Engineer: The binder covers a surface of helices, strands and loops on a fungal POP5, a protein subunit of ribonuclease P/MRP.

The target sequence is MVRFKNRYILFEILFEETNGSKATHLQPTHPFDTPLNTRTLQNLFKEQIVLNFGDYGQGCLGSSLQVKYFSPYTNIGIARVARDHYHTLWATLTFITSIEKQDCLFRVIHLGGTIKSCQQAAIKYDRELLLKLQQILSKRKDKQPDIPELIVKSRRDIMALET

The starting design, a 79-residue minibinder, is DKKKEKKDKKEVKRKFKNISEFLKDVAKEQFKENKRILLKLYKEMKKEYKKGDKKFRKYMKKQLKKLKKRIKKVMKILQ

The predicted pose of the binder on its target:
């Protein structure tokens, strides 16, 4: 039985100071004119692949290209791409330096051959990021989001991707 | 009220400075991987360039120029 070969990219979006101090690392990113989610990011990636690679990027635009997961709280996501075109998607992410006029940088955290590999990496990284955020916020003695609840929720949402 | 607001602004300013340094560190760590990926993609496109006829080679030459320009722009931002 011949199977399509895919790669899964765990990525993080890092925003610059100019998008508002309260939105960069204290809280999930809100607001955009169009909220970031799997659909908007998938459309963005497809548009950027065409912009950067034209016809050469054609193989990357097939049904294999899908954003499987995105957290507005940590700005991490998981994208699926055909194995033979993961370099094209990775390069495209590197070329994205703004979203809706907000300066940003895409960071590739993990490249996996299975969704399970990326799920494991995403749960670990999301937890580490949320715990780091909790530590920063505790120093301010201001209102804090329920970080343990966010960790449980993100783990549940990430694990559901296999089904 | 004004004292709390001034303290909050100062703390936010400090965090932005730290995040900026954090992004520099992330960019430096990502630079080697990003460079490797971009160079590999460039070599693959150049390989396809050699396989094509004259019309395809003209098209690919334009695409390689665009890619080289974008790589240079990204390298400036990461510096």
């Amino acid at each position: 039985m011949v199977r399509f070969k895919n790669r899964y990219i765990l990525f993080e979006i890092l925003f610059e100071e100019t998008n508002g101090s309260k939105a960069t690392h204290l809280q999930p990113t809100h607001p955009f004119d169009t909220p970031l989610n799997t659909r908007t990011l998938q459309n963005l990636f497809k548009e950027q692949i065409v912009l950067n690679f034209g016809d050469y990027g054609q193989g990357c635009l097939g049904s294999s290209l899908q954003v499987k997961y995105f957290s507005p709280y940590t700005n991490i996501g998981i994208a699926r791409v055909a194995r033979d075109h993961y370099h094209t998607l990775w390069a495209t992410l590197t070329f994205i330096t703004s979203i809706e006029k907000q300066d940003c940088l895409f960071r590739v955290i993990h490249l996996g051959g299975t969704i399970k590999s990326c799920q494991q990496a995403a749960i670990k990284y999301d937890r580490e990021l949320l715990l780091k955020l909790q530590q920063i916020l505790s120093k301010r003695k201001d209102k804090q989001p329920d970080i343990p609840e966010l960790i449980v929720k993100s783990r549940r949402d990430i694990m559901a991707l296999e089904t | 009220d004004k004292k709390k607001e001034k303290k909050d602004k100062k703390e936010v300013k400090r965090k932005f400075k730290n995040i900026s340094e954090f992004l520099k560190d992330v960019a430096k760590e990502q630079f080697k991987e990003n460079k490797r990926i971009l160079l590999k993609l460039y070599k693959e496109m150049k390989k396809e360039y050699k396989k094509g006829d004259k019309k395809f080679r003209k098209y690919m030459k334009k695409q390689l120029k665009k890619l080289k320009k974008r790589i240079k722009k990204v390298m400036k931002i990461l510096q």

Analyst: None of these binders has been made or tested, so structures and outcomes alike are computed.

Engineer: The first mutant has L to M at position 38 and K to E at position 40. L38 rests on the target's A91 and F95, and K40 on its H87. Which way would binding move?

Analyst: Upward, in the prediction, so both substitutions carry forward. M38 keeps F95, E40 keeps H87, and binder E33 gains target W90. An acid may suit the histidine better, but neither substitution is isolated.

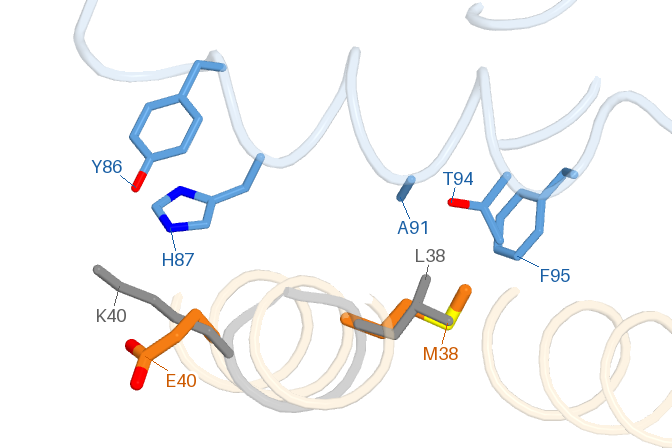
L to M at position 38 and K to E at position 40 near target H87, A91 and F95, with old side chains gray, new ones orange and target residues blue. Each close-up shows one of several predicted models, with close polar atoms joined by dashes; the description keeps to bonds found in a majority of the models.

Engineer: Tell me whether binding changes with V to M at position 12, K to R at position 15 and R to K at position 70. Only R70 has steady contacts, hydrogen-bonding to target N52 and lying against F95.

Analyst: Predicted binding improves, and all three stay. K70 keeps those contacts and M12 makes no lasting ones. R15 reaches target T97 and D103 and hydrogen-bonds to the C104 backbone. Binder R14 and S20 also engage target D103 and E16. This polar network plausibly helps, though the credit is shared.

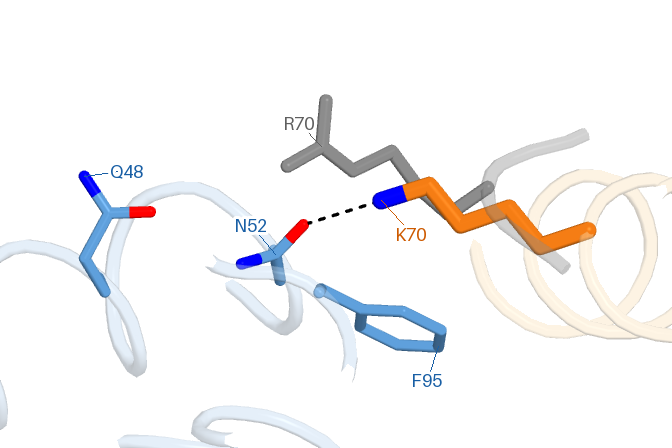
R to K at position 70, with target Q48, N52 and F95.

Engineer: Is R to T at position 14 with L to Y at position 23 an upgrade? R14 forms a salt bridge with target D103, and L23 nestles against target L14, E16 and L105.

Analyst: No, it's a large predicted downgrade. The binder shifts, and neither new residue holds a contact. Lost charge or added bulk could be responsible.

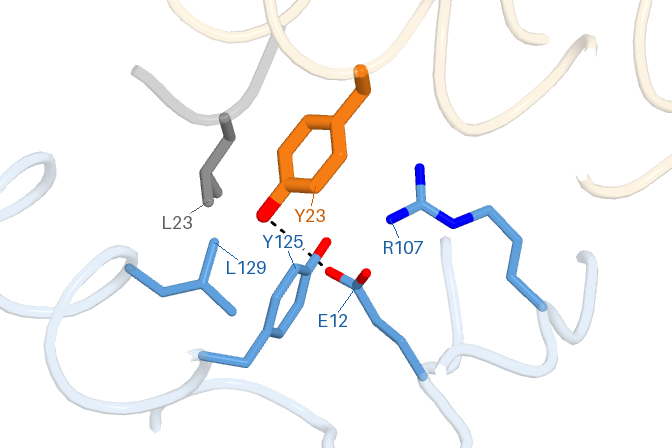
L to Y at position 23, with the old binder overlaid on the new pose, near target E12, R107, Y125 and L129.

Engineer: Suppose the best design so far acquires V to L at position 26, where valine meets target L14, L105 and R107. Where does binding go?

Analyst: Sharply downward, the prediction says. Leucine keeps only L14, and binder R14 and R15 lose contacts too. The longer side chain probably fits this spot poorly.

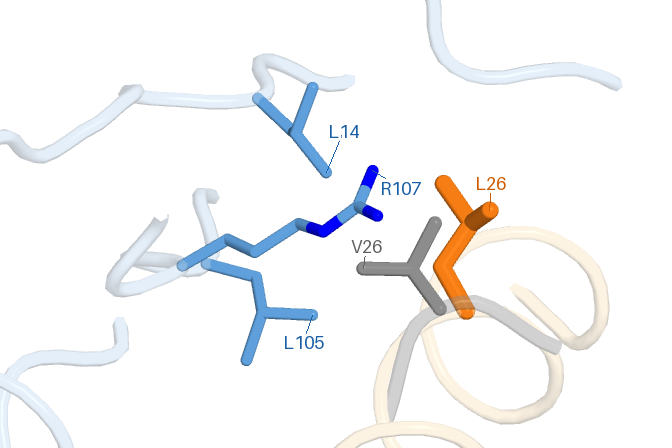
V to L at position 26, with target L14, L105 and R107.

Engineer: Does binding respond to R to K at position 15 with K to R at position 70? R15 holds target T97, D103 and C104, while K70 holds N52 and F95.

Analyst: It's predicted to weaken greatly. The pose moves and K15 only grazes target K139, while R70 retains both partners. That points toward position 15, where arginine offers more hydrogen bonds, without proving it.

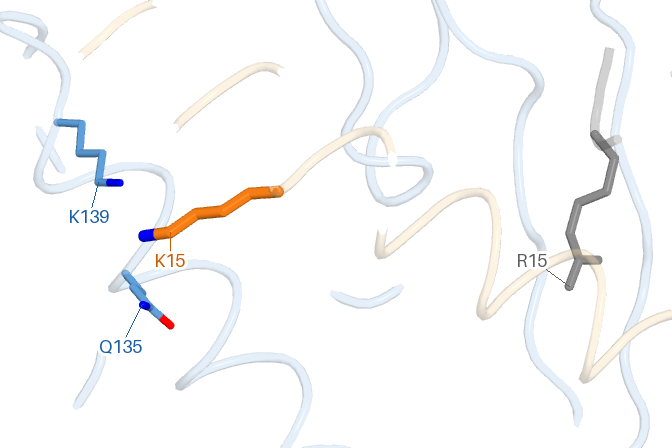
R to K at position 15, with the old binder overlaid on the new pose, near target Q135 and K139.

Engineer: Is K to S at position 70, the residue bonded to target N52 and touching F95, a step up?

Analyst: No, a big step down in predicted binding. Serine still touches F95 but loses N52, and the distant binder R14 and R15 lose contacts. Reach seems to matter, since lysine and arginine both make that bond.

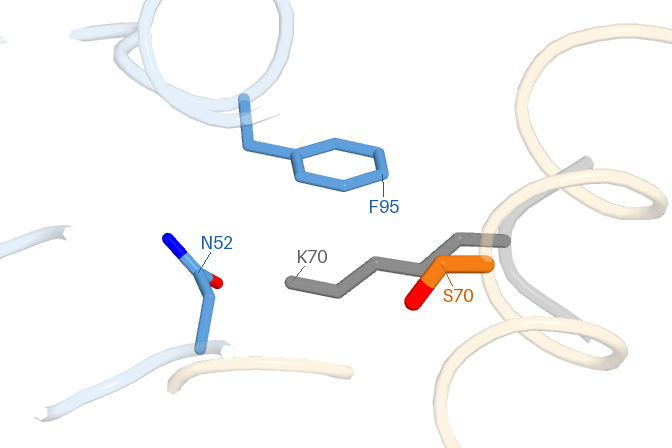
K to S at position 70, with target N52 and F95.

Engineer: Where would Q to E at position 30 and I to T at position 37 take binding? Q30 lies against target R107, and I37 against its H87 and W90.

Analyst: Far downward, as modelled. No reliable pose emerges, so there are no new contacts to read. Threonine may cover those rings poorly, but I can't separate the substitutions.

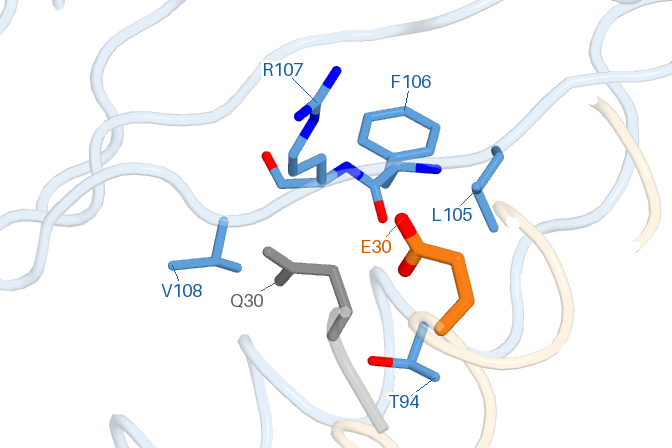
Q to E at position 30, overlaid on the earlier pose, near target T94, L105, R107 and V108.

Engineer: Tell me whether F to K at position 22 matters. The phenylalanine leans on target H25.

Analyst: It seems to: computed binding improves, making this the best design so far. K22 has no lasting partner, binder E11 gains a hydrogen bond to target T97, and binder Y59 leaves target G54. The ring appears dispensable, but the contacts don't clearly explain the gain.

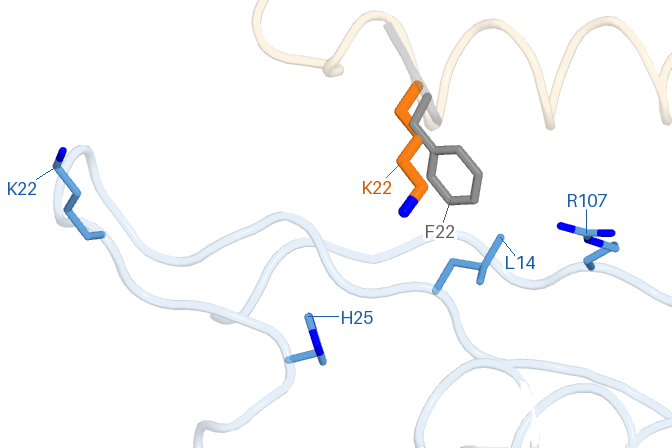
F to K at position 22, with target L14, K22, H25 and R107.

Engineer: Is L to Y at position 23 an upgrade by itself? Leucine still touches target L14, E16 and L105.

Analyst: No, predicted binding is much worse. Tyrosine keeps only L14, and new contacts from binder I19 don't compensate. Both mutants with this tyrosine suggest the ring is too bulky here.

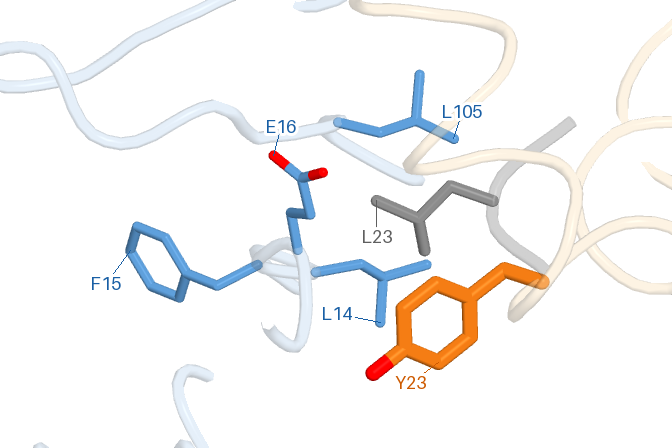
L to Y at position 23, with target L14, F15, E16 and L105.

Engineer: Imagine Y to N at position 59. Y59 lies on target D55 and hydrogen-bonds to the backbone of F53, D55 and Y56. Which way does binding go?

Analyst: Steeply down, in the model. Asparagine still touches D55 but loses the backbone bonds, probably because it can't reach as far as tyrosine's hydroxyl.

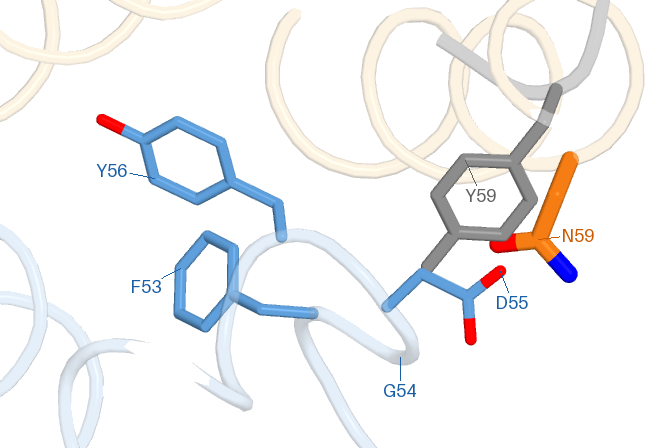
Y to N at position 59, with target F53, G54, D55 and Y56.

Engineer: Do V to L at position 26, D to G at position 53 and Q to P at position 63 affect binding? V26 has its three partners, D53 has no steady one, and Q63 brushes target N52, F53 and G54.

Analyst: Predicted binding weakens greatly. The binder shifts, L26 only skims target R107, P63 meets target F53, and G53 stays unengaged. Proline may distort the third helix, but this leucine has already done harm alone.

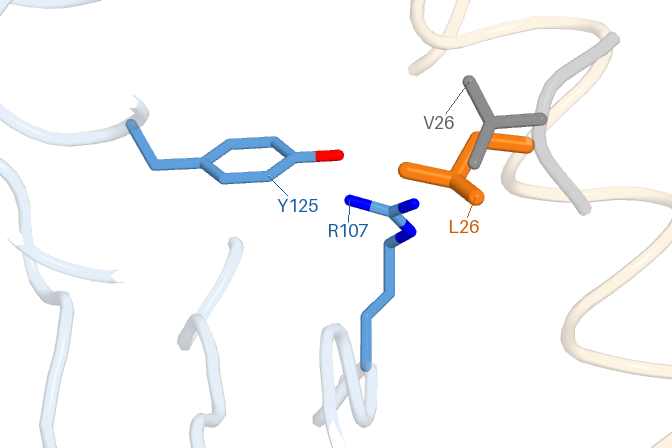
V to L at position 26, with the old binder overlaid on the new pose, near target R107 and Y125.

Engineer: Is I to M at position 19 an upgrade? This loop residue just grazes target E16.

Analyst: It's predicted to be a sideways move, so isoleucine stays. Methionine grazes E16 too, and so marginal a contact probably matters little.

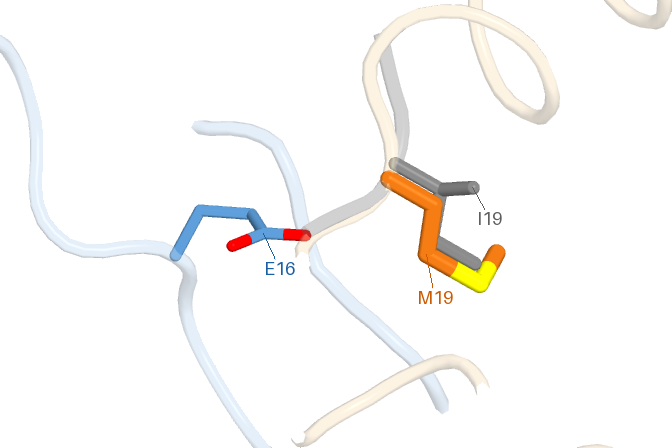
I to M at position 19, with target E16.

Engineer: What direction would binding take with F to L at position 31 and E to M at position 44? F31 has no steady partner, and E44 lightly touches target Y56, D84 and H87.

Analyst: Well downward, by the prediction. L31 brushes target T94 and M44 settles on H87, while binder E11 loses T97. These contacts don't explain so large a drop.

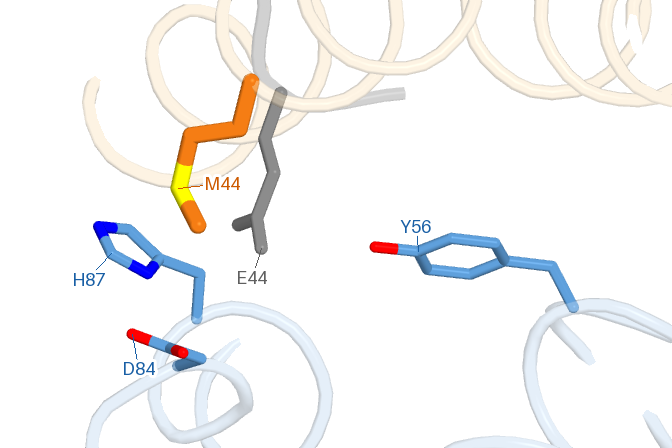
E to M at position 44, with target Y56, D84 and H87.

Engineer: Tell me whether V to L at position 26 matters alone, now that K22 is present. Valine still meets target L14, L105 and R107.

Analyst: It does: modelled binding is far weaker. Leucine trades all three for target H25. Every mutant carrying it loses L105, which suggests a snug site sized for valine.

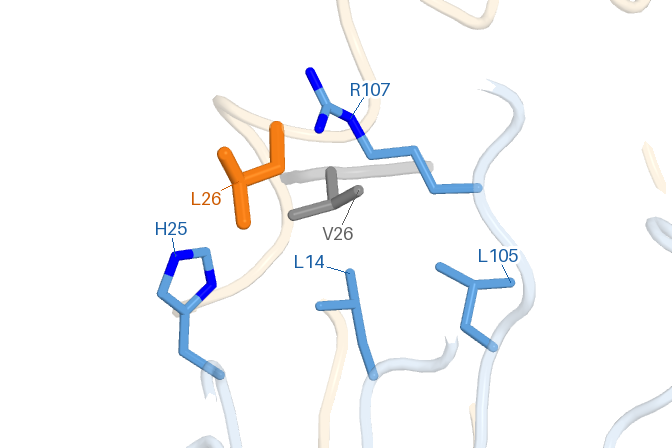
V to L at position 26, with target L14, H25, L105 and R107.

Engineer: Is N to R at position 18 an improvement? Asparagine makes only glancing contact with target E16.

Analyst: No, it's a large predicted setback. R18 forms a salt bridge with E16, but binder R14 loses its bridge to target D103 and binder E11 loses T97. The new pair may disrupt the existing network.

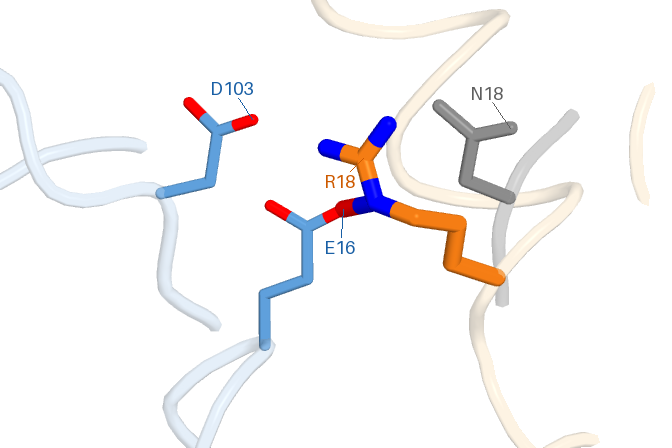
N to R at position 18, with the old binder overlaid on the new pose, near target E16 and D103.

Engineer: With N to H at position 34, how would binding move? N34 hydrogen-bonds to target W90 and rests on T94.

Analyst: Strongly downward, as computed. Histidine keeps T94 but loses the W90 bond, and binder L23 and A27 leave target L105. Its ring probably can't reproduce the smaller amide's fit.

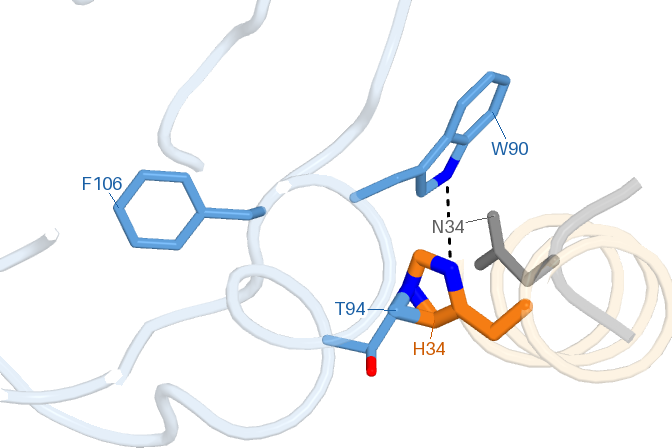
N to H at position 34, with target W90, T94 and F106.

Engineer: Which design is best overall?

Analyst: The one carrying M12, R15, K22, M38, E40 and K70. Its modelled interface is confident, and it's predicted to bind far better than the start.

Its sequence is DKKKEKKDKKEMKRRFKNISEKLKDVAKEQFKENKRIMLELYKEMKKEYKKGDKKFRKYMKKQLKKLKKKIKKVMKILQ

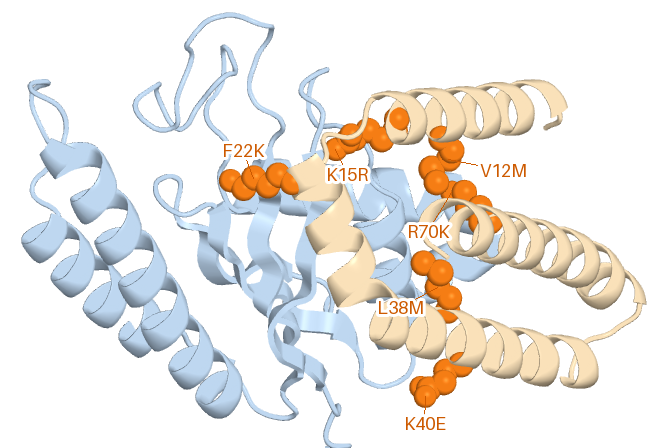
The final complex, with the target pale blue, the binder pale orange and side chains that differ from the start as orange spheres.

Engineer: So what does this target want from a binder?

Analyst: The predictions favor modestly sized hydrophobic residues, L23 and V26, against the target's L14 and L105. Binder I37, M38, L41, M45, M60 and L67 cover the helical patch around target F53, Y56, W90 and F95, though none was varied alone.

They also favor polar groups with the right reach: N34 for target W90, Y59 for the backbone around target D55, and a long side chain like K70 for target N52. Binder R14 and R15 serve the target's E16, T97 and D103 region, and position 22 does better with lysine than phenylalanine.

They argue against extra bulk at positions 23, 26 and 34, shorter side chains at 59 and 70, and an arginine at 18, whose new salt bridge comes with the loss of an established one.